Editing a minibinder against a bacterial macro domain-containing protein

The target is a bacterial macro domain-containing protein, represented by this sequence: MDALAHGCNCAGAMGRGIAVEFKRRWPQMYEEYRARCRSGELTLGKVFPWQTEDRWIYNLGTQAHWRTRAELTAVVSSVELMLTHAAEHGVRSIAMPRIAAGLGGLEWHDVEAAIAPAVAAHEITVVVYQLP

The starting minibinder is: PADEPRLSKKEAKKQLEILLAALDFARKMRKSGDAPPLVLVSVLGADDEDDDEEYDDEDYDDEPYDDDFDDNPGNIVIYFINVRVDAR

Folding the sequences together gives this model.
Amino acid sequence: MDALAHGCNCAGAMGRGIAVEFKRRWPQMYEEYRARCRSGELTLGKVFPWQTEDRWIYNLGTQAHWRTRAELTAVVSSVELMLTHAAEHGVRSIAMPRIAAGLGGLEWHDVEAAIAPAVAAHEITVVVYQLP
Amino acid sequence: PADEPRLSKKEAKKQLEILLAALDFARKMRKSGDAPPLVLVSVLGADDEDDDEEYDDEDYDDEPYDDDFDDNPGNIVIYFINVRVDAR
């Protein structure tokens, strides 16, 4: 039981970064994500979990809109909701990019420091990858 | 246009492949029994022969041809983000 996670805006677009490939690979997930943005179900600090055949995908609401910065409190809240859902569903390993840092405009050091206590409170290993 | 600049299709696909490899790494660390809760993995061209080149026009531009200026060992750099629960 494992999962992928990525940061997303709450305005319904996956047009930048790795999100483009999530949209291509899981177009039905993208359509549901758009619907949840429109309905107000996916807002800052929330998470939209999607179950694929092999794993979960966590869509973390870290930006209100693709033209705004990510918000650190939303990153923390969405990660905590992700970890709660993951614990309930037997997910033990999650991989994600450096959410909110590059395209979201936050410093990764600040994001890392803010989420580390939440991750440490669960028996889930979160691996964050970084490109050069 | 209300969009941000697009990542190339090849770059987005490669990033997802790296994310999947990071997940496999996380599972292996848990199997070894000492996985820290948060791990940062830095990947610099780690699969330097195995991705798109098998199938596409591989000699075109496996990566942007303007950027052959990388640090280029093809290394994976792993950082542990240490949150020691018992030290508290």

Every structure and effect on binding described here comes from computation, not experiment.

The first mutant carries Leu20→Glu in the binder's first helix, where the leucine rests against target Leu4. The edit is predicted to leave the binder neither more nor less potent. The glutamate forms a salt bridge with target Arg55, apparently an even trade for the hydrophobic contact. The starting design remains the incumbent, the best design so far and the basis for the next mutant.

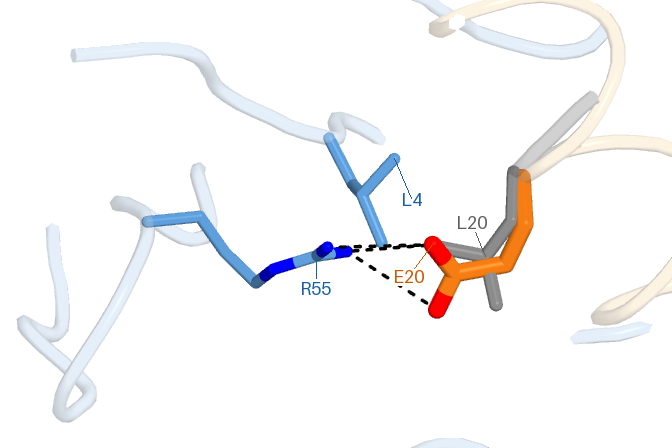
Binder Leu20→Glu beside target Leu4 and Arg55, with the old side chain gray, the new one orange and target residues blue. Only one of the repeated predictions is pictured each time, with dashes for its possible hydrogen bonds; the text goes by what most predictions agree on, which may be fewer bonds.

The next mutant pairs Gly45→Val, in the binder's first strand, with Arg88→Ser at its C-terminus. Neither original residue touches the target steadily. The predicted binding outlook is positive, and this becomes the incumbent. The replacements make no steady contact either, and binder Ser42 loses its packing against target Gln130, so the contacts do not explain the gain or assign it to either edit.

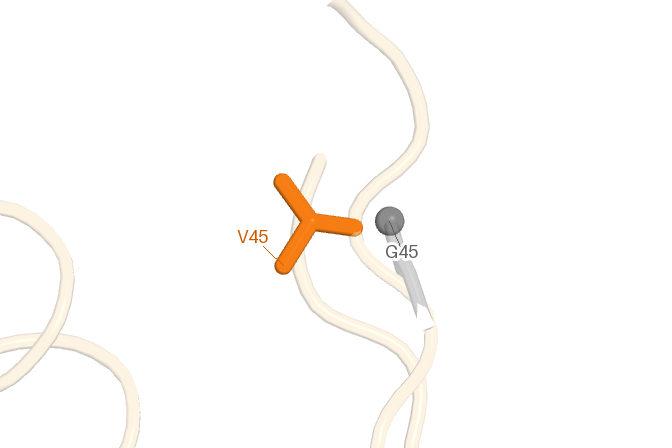
Binder Gly45→Val, with no target residue near enough to draw.

Val43→Met alters a strand residue that touches target Leu131 and shares a backbone hydrogen bond with target Gln130. The calculation places it below the incumbent. Methionine keeps the hydrogen bond but leans on target Tyr129 instead of Leu131. The short, branched valine probably supports the strand and fits this spot better than a long, flexible chain.

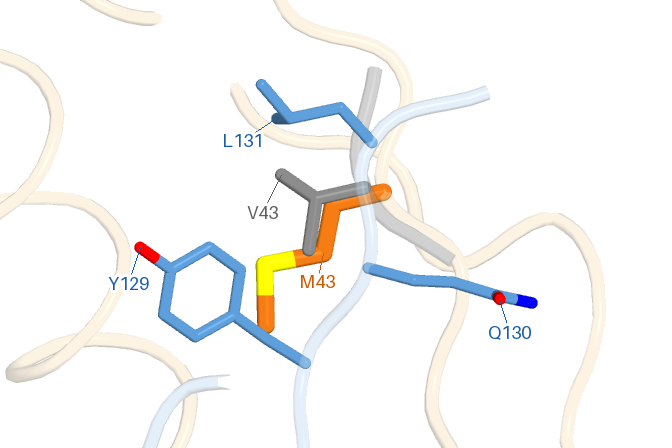
Binder Val43→Met with target Tyr129, Gln130 and Leu131.

Pro5→Asp, Arg6→Ser, Leu23→Lys and Leu40→Tyr come together. Binder Pro5 and Arg6, in a loop, only graze the target. The helix residue Leu23 nestles among target residues including Leu4, Ile94 and Ala95, while the strand residue Leu40 meets target Arg98, Val128 and Gln130. For predicted binding, the set is highly detrimental, and the binder can no longer be placed reliably. Burying lysine's charge at position 23 is a plausible cause, though no edit is isolated.

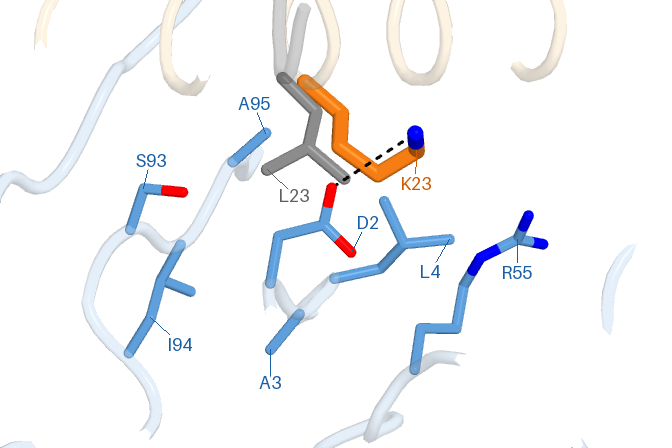
Binder Leu23→Lys among target Asp2, Ala3, Leu4, Arg55, Ser93, Ile94 and Ala95.

Gln15→Glu changes a helix residue that lies against target Ile18 and hydrogen-bonds to target Tyr129. With it in place, modelled binding is about the same as for the incumbent, which stays. Glutamate has nearly the shape of glutamine and keeps both contacts, which may be why the added charge matters little.

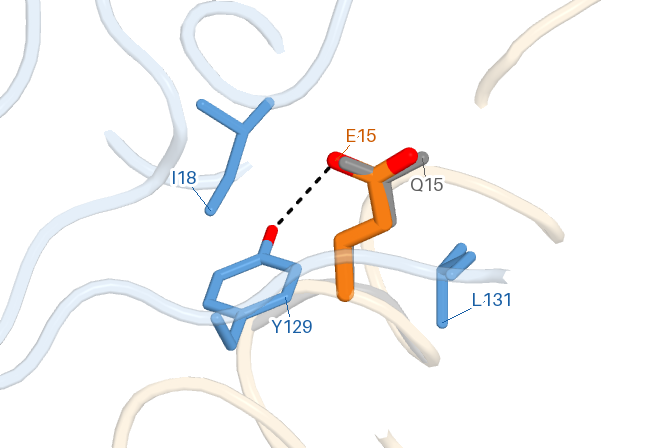
Binder Gln15→Glu near target Ile18, Tyr129 and Leu131.

Another mutant combines Glu4→Leu, Ala26→Lys, Leu38→Tyr and Ser42→Met. In the binder, Glu4 has no steady partner, Ala26 faces target Val127 from the helix, Leu38 reaches from the strand to target Ile115, Ala116, Val119 and Val126, and Ser42 hydrogen-bonds to target Gln130. From what the model says, these edits likely diminish binding greatly. No dependable bound arrangement emerges. Three contacting side chains grow at once, so crowding is a reasonable guess.

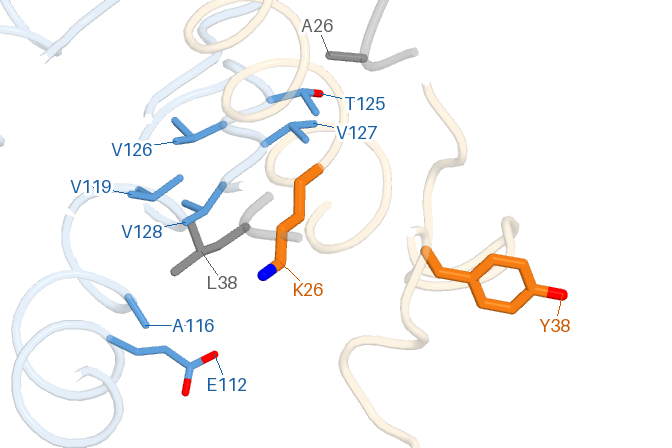
Binder Leu38→Tyr and Ala26→Lys, overlaid on the earlier design's pose, near target Ala116, Val119, Val126 and Val127.

Asp86→Ser edits a loop residue near the binder's C-terminus that has no lasting target contact. It renders the binder more potent in the prediction and joins the incumbent. The serine touches and hydrogen-bonds to target Glu112, which a negatively charged aspartate would probably repel. Elsewhere, target Thr125 gains a backbone hydrogen bond with binder Pro36 and loses contact with binder Ala35.

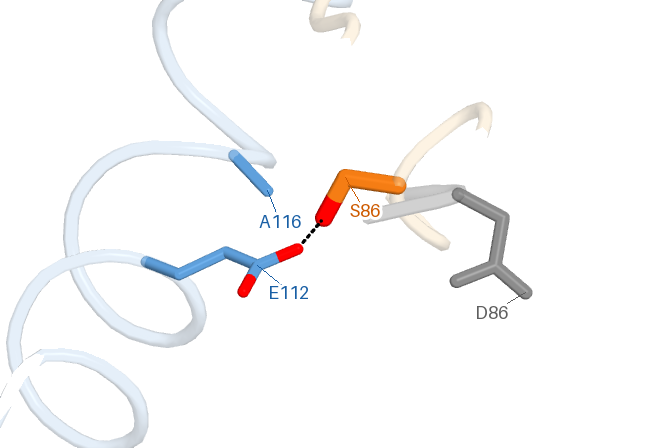
Binder Asp86→Ser with target Glu112 and Ala116.

Next come Glu4→Ala, Pro5→Arg, Ile18→Arg and Ala87→Glu. In the incumbent's loops, Glu4 now forms a salt bridge with target Arg16, Pro5 has no steady partner, and Ala87 brushes target Ala116. Binder Ile18, in the helix, rests on target Tyr129. The predicted outlook is strongly negative. Arg18 still touches that tyrosine and adds a hydrogen bond, but the salt bridge disappears, binder Leu19 loses target Tyr129, and binder Leu38 loses target Val119. The new contacts apparently cannot offset these losses, though the blame cannot be divided among the edits.

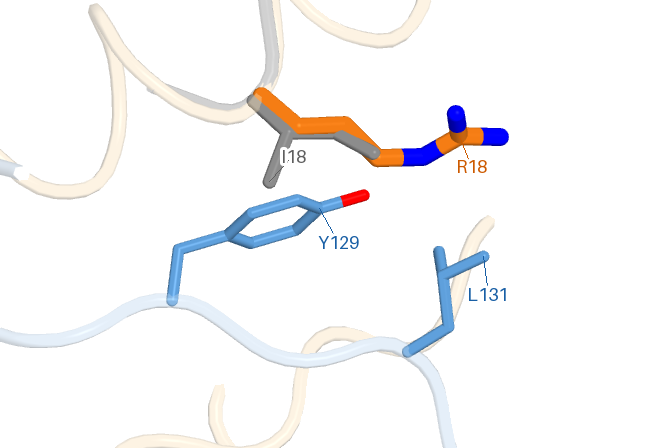
Binder Ile18→Arg beside target Tyr129 and Leu131.

Pro36→Ala sits in the loop leading into the binder's first strand, where the proline makes a backbone hydrogen bond to target Thr125. Computation puts it level with the incumbent, and it is not kept. The bond survives, presumably because it does not need the proline ring, and binder Phe25 picks up a contact with target Val127.

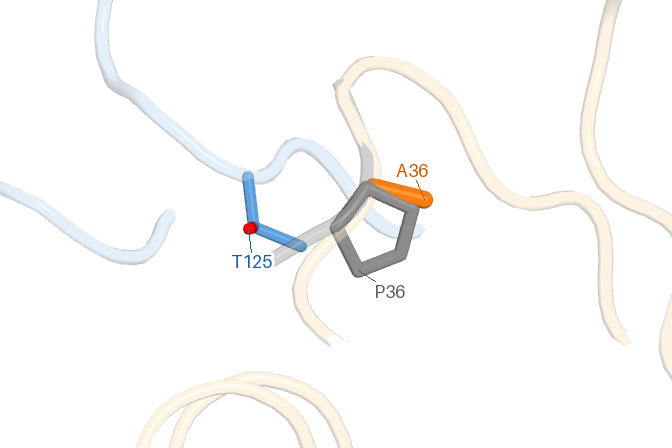
Binder Pro36→Ala next to target Thr125.

Ser42→Ile replaces the strand serine that hydrogen-bonds to target Gln130. For modelled binding, this single edit is severely detrimental. Isoleucine only skims target Gln130 and Pro132, binder Leu40 loses its own contact with that glutamine, and binder Pro36 loses its bond to target Thr125. The position seems to need a small polar side chain, which would also fit the earlier mutant containing methionine here.

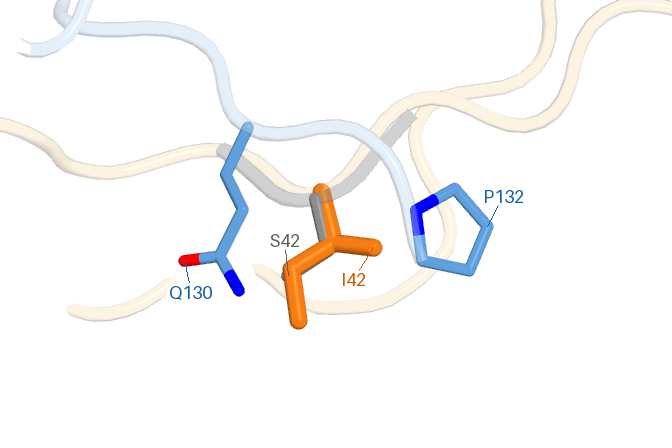
Binder Ser42→Ile with target Gln130 and Pro132.

The following mutant joins Gln15→Glu and Leu20→Glu with Leu40→Ile and Val41→Ala. On the binder's helix, Gln15 contacts target Ile18 and Tyr129, and Leu20 contacts target Leu4. On its strand, Leu40 touches target Trp108, Val128 and Gln130, while Val41 touches target Val127 and Tyr129 and pairs with the target backbone at Val128 and Gln130. With these edits in place, predicted binding is stronger than for the incumbent, and all four are carried forward.

Binder Glu15 keeps only target Ile18, and Glu20 again pairs with target Arg55. Binder Ile40 exchanges target Trp108 for Glu112, while Ala41 gives up its packing but holds its backbone bonds. Each glutamate was neutral alone in earlier designs, which hints at the strand edits, perhaps through isoleucine's preference for strands. A combined effect is just as possible.

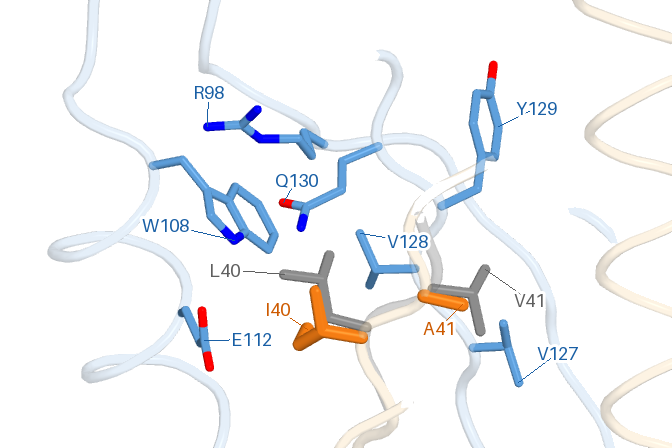
Binder Leu40→Ile and Val41→Ala with target Trp108, Glu112 and Val127 through Gln130.

Leu38→Gly is tried with Asp59→Tyr. Binder Leu38 fills the hydrophobic patch of target Ile115, Ala116, Val119 and Val126, whereas the loop residue Asp59 has no regular partner. According to the model, the pair likely weakens binding a great deal. Gly38 gains a backbone hydrogen bond with target Ile124, and Tyr59 makes no steady contact. The likelier culprit is glycine, which leaves the patch uncovered and tends to loosen strands.

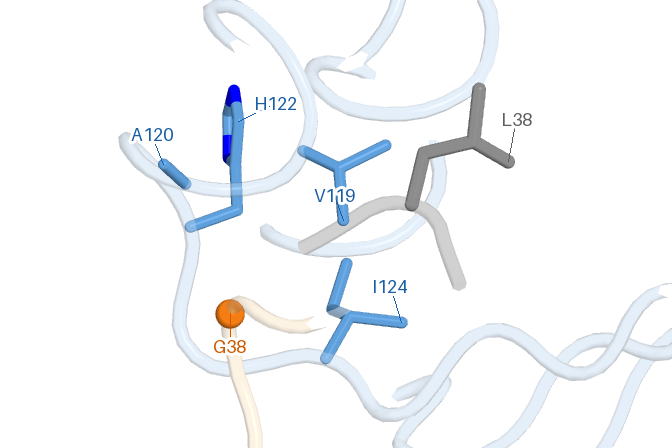
Binder Leu38→Gly, with the old binder overlaid on the new pose, near target Val119, Ala120, His122 and Ile124.

Tyr60→Phe removes a hydroxyl from a binder loop residue with no steady target contact. It is expected to make the binder neither more nor less potent, and the incumbent stands. The phenylalanine also stays out of the interface, so the target probably senses little difference.

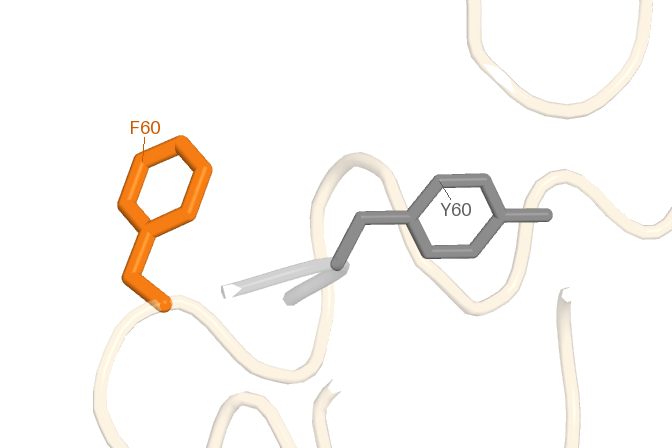
Binder Tyr60→Phe, with the old binder overlaid on the new pose and no target residue close enough to show.

Phe80→Ile lies in the binder's second strand, where the ring lightly touches target Tyr129. The computed outlook is neutral, and the edit is left behind. That touch disappears, as do a few contacts elsewhere, including binder Glu4 with target Leu103, suggesting that they contribute little.

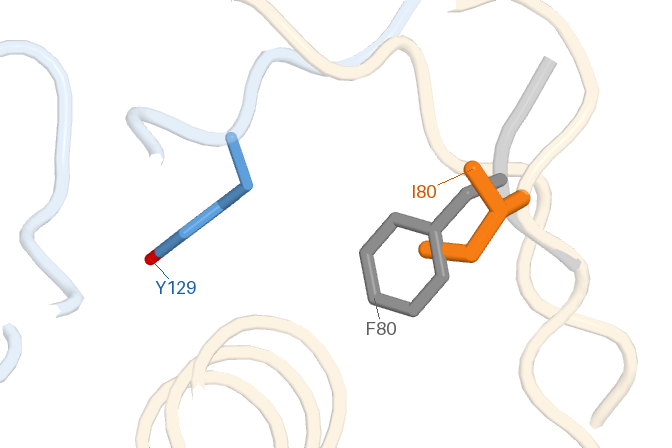
Binder Phe80→Ile near target Tyr129.

Glu15→Lys, Glu20→Leu, Leu23→Ala and Ala26→Pro all fall in the binder's first helix. Glu15 touches target Ile18, Glu20 pairs with target Arg55, Leu23 sits between target segments Asp2 to Leu4 and Ser93 to Ala95, and Ala26 meets target Val127. The prediction places this mutant far below the incumbent. Lys15 keeps its partner and Leu20 returns to target Leu4, but Ala23 reaches only target Asp2. Although Pro26 adds target Ser93 and Thr125, binder Arg27 loses its salt bridge with target Asp2, and binder Arg30 lets go of target Thr125. An emptied pocket and a helix distorted by proline could both contribute.

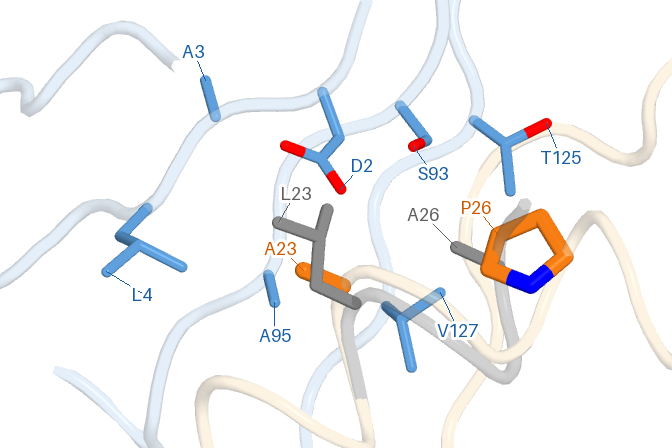
Binder Leu23→Ala and Ala26→Pro with target Asp2, Leu4, Ser93, Ala95, Thr125 and Val127.

Leu19→Ala is paired with Leu44→Gln. Binder Leu19 projects from the helix among target Leu4, Ile18, Phe22, Ala95, Met96 and Tyr129, while the strand residue Leu44 has no steady contact. For predicted binding, the pair is very detrimental. Ala19 retains only target Tyr129, Gln44 finds no lasting partner, and the binder shifts on the target. Loss of a buried hydrophobic anchor is the most natural explanation, although that edit is not tested alone.

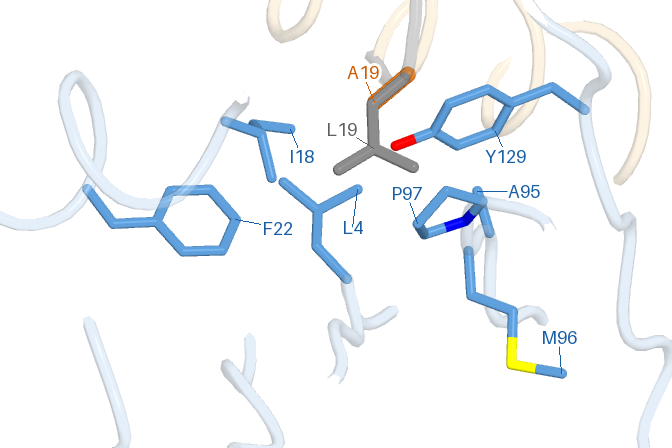
Binder Leu19→Ala among target Leu4, Ile18, Phe22, Ala95, Met96, Pro97 and Tyr129.

The best design overall carries Gln15→Glu, Leu20→Glu, Leu40→Ile, Val41→Ala, Gly45→Val, Asp86→Ser and Arg88→Ser. It is predicted to bind far better than the start, with a confidently modelled interface.

Its sequence is: PADEPRLSKKEAKKELEILEAALDFARKMRKSGDAPPLVIASVLVADDEDDDEEYDDEDYDDEPYDDDFDDNPGNIVIYFINVRVSAS

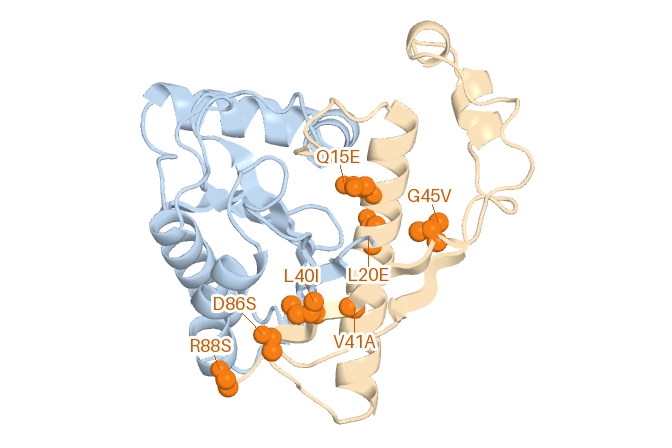
The whole final complex, with the target pale blue, the binder pale orange and side chains that differ from the start as orange spheres.

Against this target, the predictions favor a binder that combines a hydrophobic helix face with a strand paired along target Val126 to Gln130. Leucines at binder positions 19, 23 and 38 appear to be the anchors, with a small alanine at 26 facing target Val127. Every mutant that alters one of these is predicted to bind far worse, though each carries other edits too. Along the binder's strand, the predictions prefer serine to isoleucine at 42 and valine to methionine at 43, and they accommodate isoleucine at 40 together with alanine at 41.

Around this core, they favor serine over aspartate at binder position 86, near target Glu112, and tolerate glutamate at 15 and 20. Binder Arg27 and Arg30 supply polar contacts to target Asp2 and Thr125 that seem worth preserving. The changes they argue against are shrinking the anchors, replacing them with charged or bulkier residues, putting lysine or proline at 26, and giving position 42 a large nonpolar side chain.